# A helical minibinder for phosphoribosylpyrophosphate synthetase

This site on phosphoribosylpyrophosphate synthetase from Bacteroidota sets different kinds of chemistry side by side: aromatic and aliphatic side chains on strands, polar backbone and hydroxyl groups in loops, and acidic residues on a helix. A binder has to cover the nonpolar surface while compensating the polar groups for any water it displaces.

Target sequence: MILSNSRTLLEDIDAAKQNAYDEEFIFTKNKIVGRNNKKSYGIKDCTLIEYCIHEGMSDPSDQSILFLILCSDGTKGCLSSSYGTYADSDLIEFTLAIK

The starting design, an 88-residue minibinder: NRRLSRAFLDFEREYVARLRRRQGLNDAEARRARLALGAQAVRVLRRLFPELYGPEGERISRRELRRKMREVFDEARDTLVRRGVLPQ

Co-folded model of the target and the binder:
Amino acid sequence: MILSNSRTLLEDIDAAKQNAYDEEFIFTKNKIVGRNNKKSYGIKDCTLIEYCIHEGMSDPSDQSILFLILCSDGTKGCLSSSYGTYADSDLIEFTLAIK
Amino acid sequence: NRRLSRAFLDFEREYVARLRRRQGLNDAEARRARLALGAQAVRVLRRLFPELYGPEGERISRRELRRKMREVFDEARDTLVRRGVLPQ
């Protein structure tokens, strides 16, 4: 596994980049868009490789989740979001719908 | 709301651990179940107890807060079972 809950979010993003997960995905309207390549990917275009939840040191409401995603065109990248009571349920359900 | 977030995450961890033992889930199945339950539980929490995001979340007793978290996660689980996402 590339990600570890014993590291910070930033350390795991760096680890992901070292493993070629260097695209930055943004979630919008049940799809993800690569910040760098500007391409759009839907449920059929993606595979969830792994994820990790990172707890904020001082505030539980600052918890985040980081997903590693491989797209059908070979693009590899990260998707991050708030986790817990402020989670984006649509984003998380998107990651569950991909294979 | 710091108190609500801690209660939710602690309860989720405990809930998933019990579900894993009861259903014999492997690591991958348990991780997927946690994400599905967490996402659905947030929807249920916002629908049933939106006031817990405000001052009531700080006033409510610990016992009552846990009771509400159980209700939230039980309903989330029931929904996921009906949708075929989780086993009975």

All structures and effects on binding described here are computed rather than measured, and may be mistaken. Each variant makes its swaps in the working design, the best binder so far, and is compared with it.

## Binder helix 1

Phe8Pro/Glu12Gly is far inferior to the starting design by the score. Pro8 still lies against target Gly84 and Thr85, but Gly12 gives up the glutamate's hydrogen bond and packing with target Tyr83, and binder Ser5 loses its hydrogen bond to target Thr85. Proline and glycine both tend to destabilize helices, which may add to the damage, though this variant cannot separate their effects.

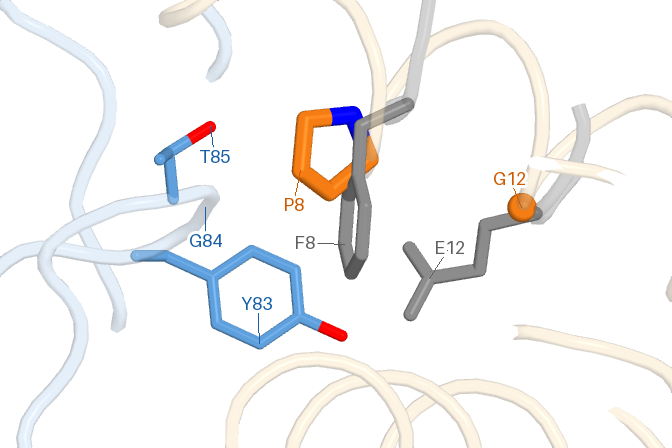
Phe8Pro/Glu12Gly beside target Tyr83, Gly84 and Thr85, with old side chains in gray, new ones in orange and target residues in blue. Dashes in these pictures mark polar contacts in a single prediction; only those that persist from model to model count as bonds in the text.

Arg20Lys is superior by the score and enters the working design. Neither side chain has a lasting contact with the target, and the charge is unchanged, so the contacts do not explain the gain.

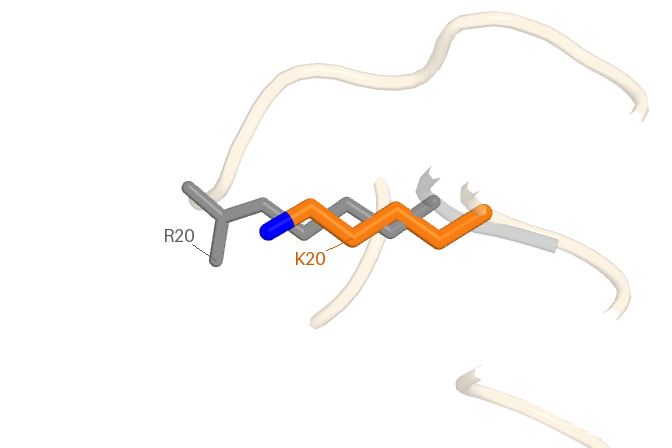
Arg20Lys, with no target residue near enough to draw.

## The target's acidic helix and Tyr83–Tyr86 loop

Arg43Lys, in binder helix 2, is inferior by the score and is set aside. The arginine rests on target Ser89 and forms salt bridges with target Asp90 and Glu93. Lysine keeps the Ser89 and Glu93 contacts but misses Asp90, and the backbone hydrogen bond between binder Ala39 and target Ser89 also goes. These losses may account for the drop.

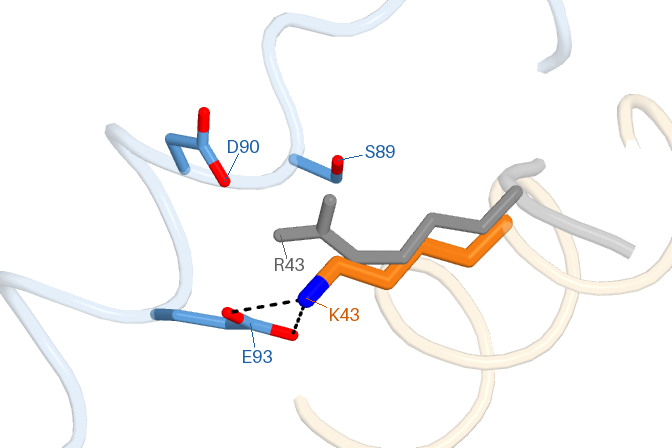
Arg43Lys facing target Ser89, Asp90 and Glu93.

By the score, Tyr53His is far inferior, so the tyrosine stays. From a binder loop, Tyr53 hydrogen-bonds to the backbone of target Thr85 and lies against both that residue and target Tyr86. Histidine retains only the Tyr86 contact, probably because it is too short to reach where the tyrosine hydroxyl does.

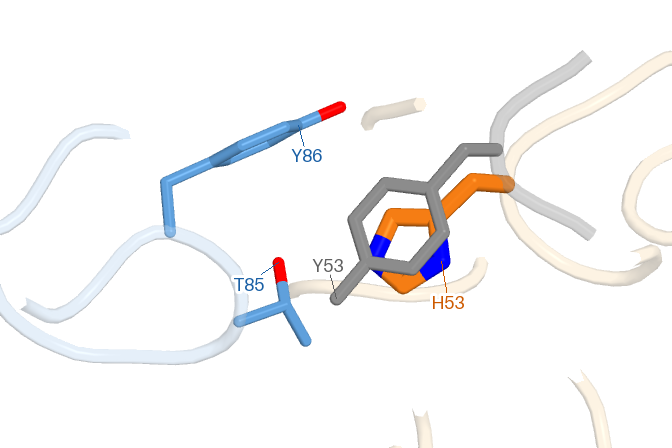
Tyr53His next to target Thr85 and Tyr86.

The helix 2 swap Gly38Ser is superior by the score and is carried forward. Glycine only grazes target Tyr83, whereas serine sits against it and forms a hydrogen bond. Binder Arg46 also gains a hydrogen bond to the backbone of target Thr85, while binder Leu35 loses touch with target Ile92. A small hydroxyl side chain seems to fill spare room and give the tyrosine a polar partner.

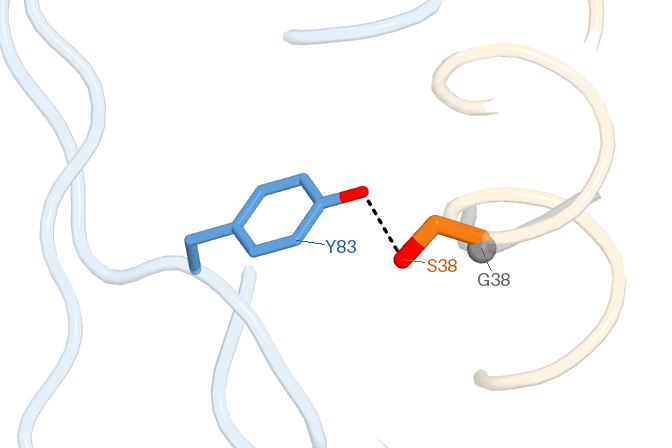
Gly38Ser beside target Tyr83.

Leu48Arg is level with the working design by the score and is not adopted. This helix 2 position makes no steady target contact with either side chain, which may be why it tolerates a new charge. A hydrogen bond appears between binder Arg46 and the backbone of target Ala87, without evident benefit.

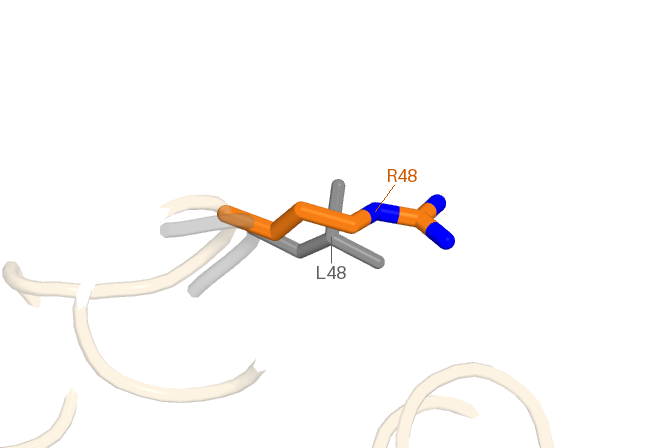
Leu48Arg, with no target residue within drawing distance.

Tried with Ser38 in place, Tyr53His is inferior by the score and is dropped. Histidine again touches target Tyr86 while losing the packing and backbone hydrogen bond at target Thr85, and binder Arg46 loses its own bond to that backbone. The penalty is smaller than before, but it too suggests that the hold on Thr85 matters.

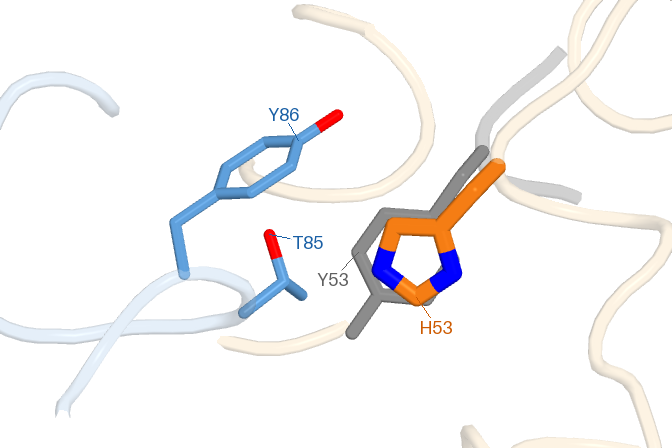
Tyr53His in the Ser38 design, with target Thr85 and Tyr86.

Arg43Lys, repeated in the same background, is about even by the score, and arginine is retained. This time lysine reaches target Asp90 as well as Glu93 and still rests on Ser89. It appears to be an adequate substitute when it reproduces the arginine's salt bridges.

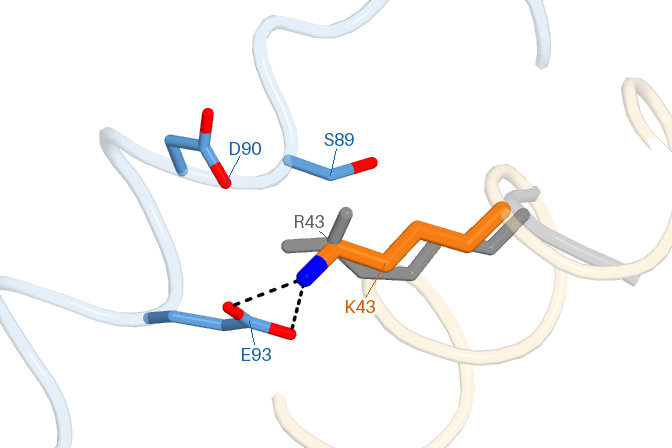
Arg43Lys in the Ser38 design, with target Ser89, Asp90 and Glu93.

## Along binder helix 2

Arg31Gly/Glu51Arg is superior by the score and becomes the working design. Gly31 loses the arginine's packing against target Tyr51 but keeps the backbone hydrogen bond, which needs no binder side chain. Binder position 51, in a loop, has no stable target contact before or after. Elsewhere, binder Ala39 comes against target Glu93. These changes offer no clear explanation, and neither swap can be credited alone.

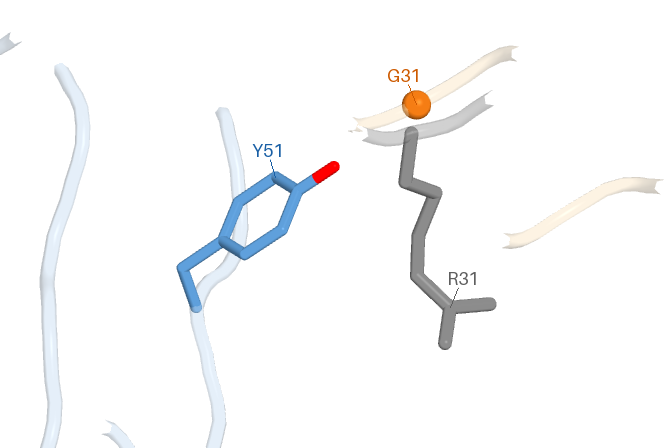
The Arg31Gly swap beside target Tyr51.

On this new background, Arg43Lys leaves the score essentially unchanged and is not taken up. Lysine preserves the contact with target Ser89 and the salt bridges to target Asp90 and Glu93, consistent with charge pairing mattering more than which basic residue supplies it.

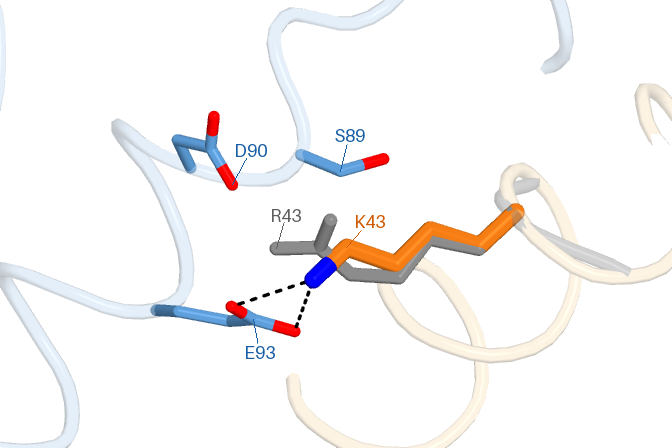
Arg43Lys in the Gly31/Arg51 design, with target Ser89, Asp90 and Glu93.

Arg43Met proves far inferior by the score and is discarded. Methionine is long enough to lie on target Ser89, but it is neutral and loses the salt bridges to target Asp90 and Glu93. Binder Arg83 picks up a bridge to Glu93, which does not rescue the variant. Together with the lysine variants, this suggests that position 43 needs a positive charge.

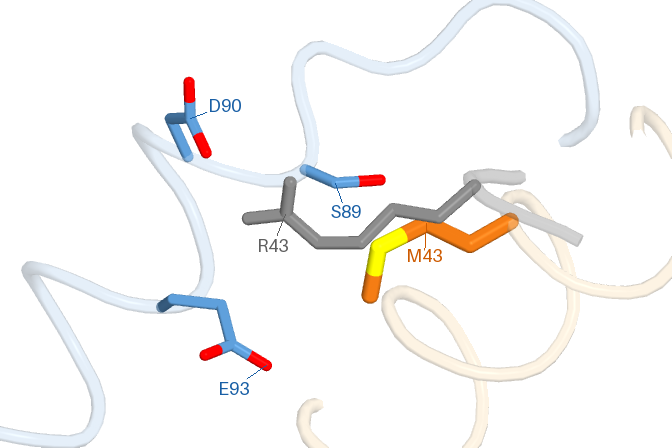
Arg43Met facing target Ser89, Asp90 and Glu93.

## Around target Thr85 and the strands

Leu4Ile, early in helix 1, is on a par with the working design by the score, so leucine remains. Leucine sits against target Thr85, while isoleucine only brushes it. Close packing from this position therefore seems to contribute little.

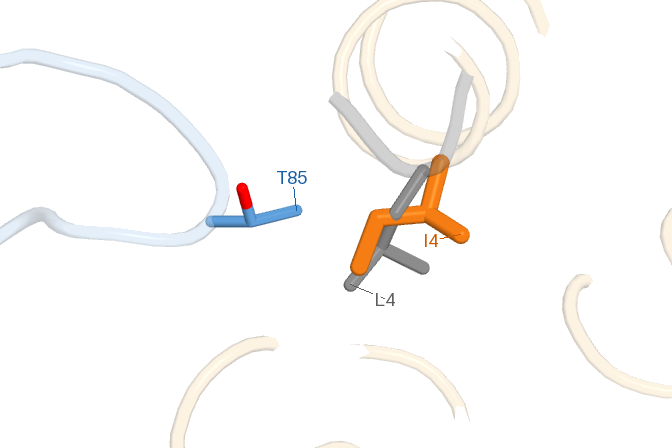
Leu4Ile next to target Thr85.

The helix 2 pair Leu35Ile/Val42Asn is far inferior by the score and is not kept. Ile35 still meets target Tyr51, Ile65 and Leu96 but loses target Tyr83. Asn42 trades valine's packing against target Thr85 for hydrogen bonds to target Ser89 and the backbone of Gly84 and Thr85. Meanwhile, binder Gly31 and Arg34 lose their hydrogen bonds to target Tyr51 and Tyr83, respectively. The new bonds may not repay the cost of stripping water from an amide, or the β-branched isoleucine may fit poorly. Either swap or both could be responsible.

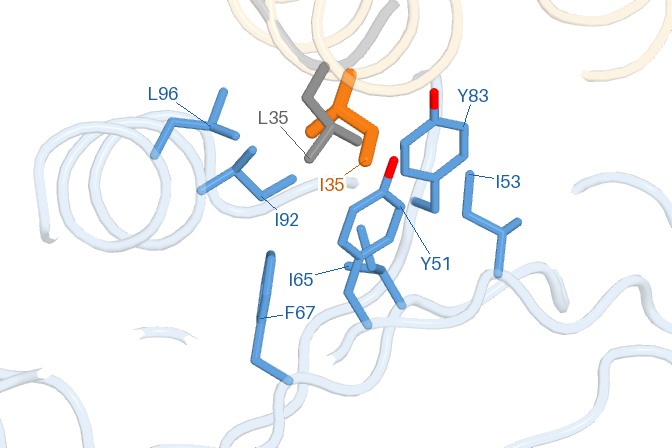
The Leu35Ile swap among target Tyr51, Ile53, Ile65, Phe67, Tyr83, Ile92 and Leu96.

## The binder's N-terminus and helix 1 face

With Phe8Asn, the design is inferior by the score, and phenylalanine stays. The ring covers target Gly84 and Thr85, whereas asparagine reaches only Thr85. Binder Leu9 and Arg34 also lose their contacts with target Tyr83. Glycine leaves its backbone exposed, and a flat, nonpolar ring probably covers that surface better than a short amide does.

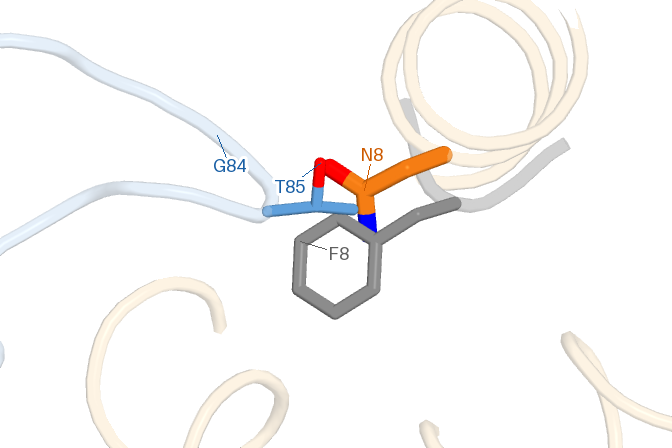
Phe8Asn beside target Gly84 and Thr85.

Asn1Phe/Leu4Phe makes little difference to the score and is left out. Position 1 exchanges a backbone hydrogen bond to target Tyr86 for packing against target Asp59. Binder Arg2 does roughly the reverse, leaving its salt bridge with Asp59 to touch and hydrogen-bond to Tyr86. Phe4 meets target Thr85 as leucine does. The gains and losses may simply cancel.

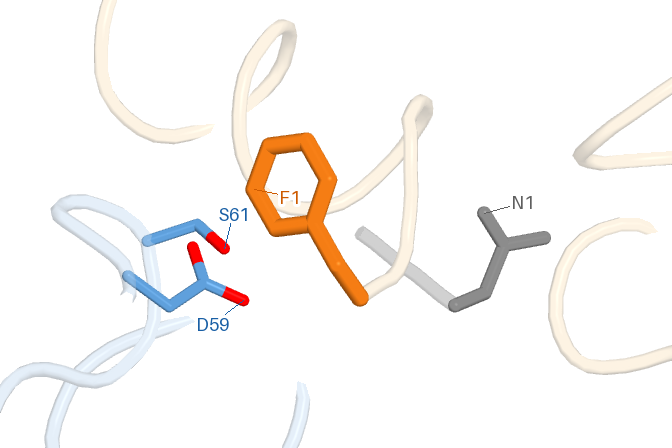
The Asn1Phe swap near target Asp59 and Ser61, with the old binder overlaid on the new pose.

Phe8Tyr is inferior by the score, leaving the working design as it is. The ring still covers target Gly84 and Thr85, so its own contacts do not explain the result. Elsewhere, binder Asn1 and Arg34 lose hydrogen bonds to target Tyr86 and Tyr83, respectively, and binder Leu35 parts from target Ile65. Accommodating the added hydroxyl may shift the binder.

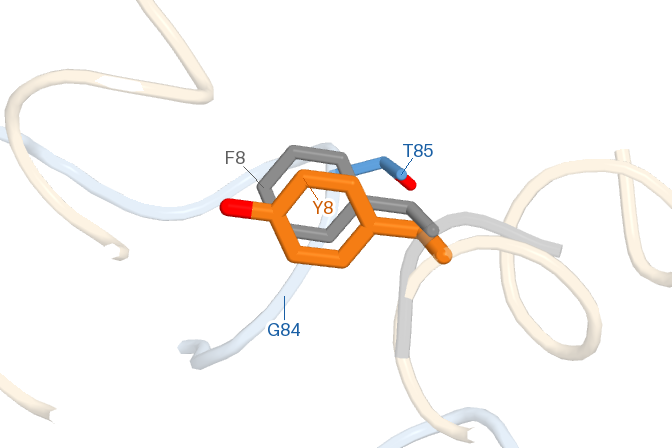
Phe8Tyr beside target Gly84 and Thr85.

Glu12Arg is comparable by the score, and glutamate is retained. Both residues lie against target Tyr83. Glutamate hydrogen-bonds to that tyrosine, while arginine bonds to its backbone and to target Gln63. Binder Leu35 gains contact with target Phe67 and Ile92, but binder Asn1 and Gly31 lose their backbone hydrogen bonds to the target. The sign of the charge at position 12 does not appear decisive.

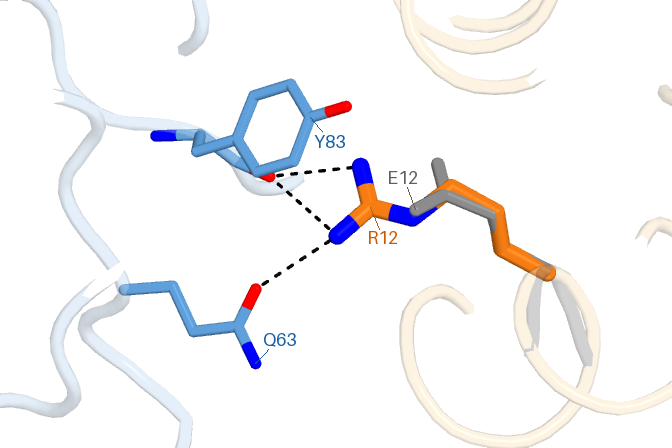
Glu12Arg with target Gln63 and Tyr83.

## The whole interface

The best design carries Arg20Lys/Arg31Gly/Gly38Ser/Glu51Arg. It is far superior to the starting design by the score, and its interface is predicted with confidence.

Final sequence: NRRLSRAFLDFEREYVARLKRRQGLNDAEAGRARLALSAQAVRVLRRLFPRLYGPEGERISRRELRRKMREVFDEARDTLVRRGVLPQ

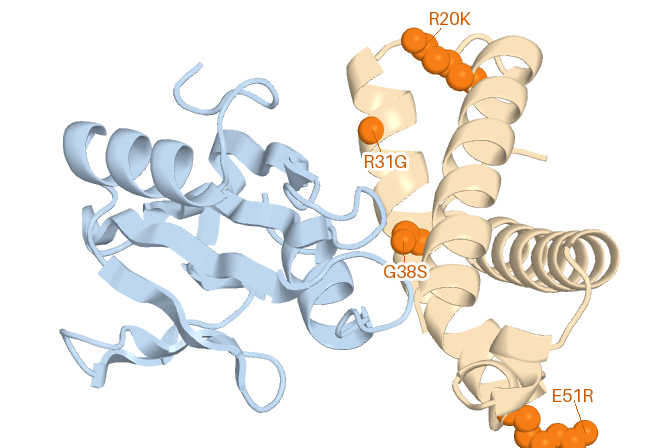
The final complex, with the target in pale blue, the binder in pale orange and side chains that differ from the start as orange spheres.

The predictions favor a binder that surrounds the target's Tyr83–Tyr86 loop. That means phenylalanine at position 8 over target Gly84 and Thr85, a small hydroxyl side chain at 38 for target Tyr83, and tyrosine at 53 to reach the backbone of target Thr85. At the acidic helix, they favor a positive side chain at 43 that pairs with both target Asp90 and Glu93, which arginine does more consistently than lysine. Binder Leu35 and Val42 are best left in place, although the evidence comes only from changing them together.

Binder positions 1, 4, 12 and 48 each tolerate at least one substitute. Lys20 and the Gly31/Arg51 pair are favored for reasons the contacts leave unclear.

The predictions argue against a neutral residue at 43, histidine at 53, asparagine or tyrosine at 8, and proline combined with glycine in helix 1. They also caution against assuming that new hydrogen bonds will make up for lost nonpolar packing.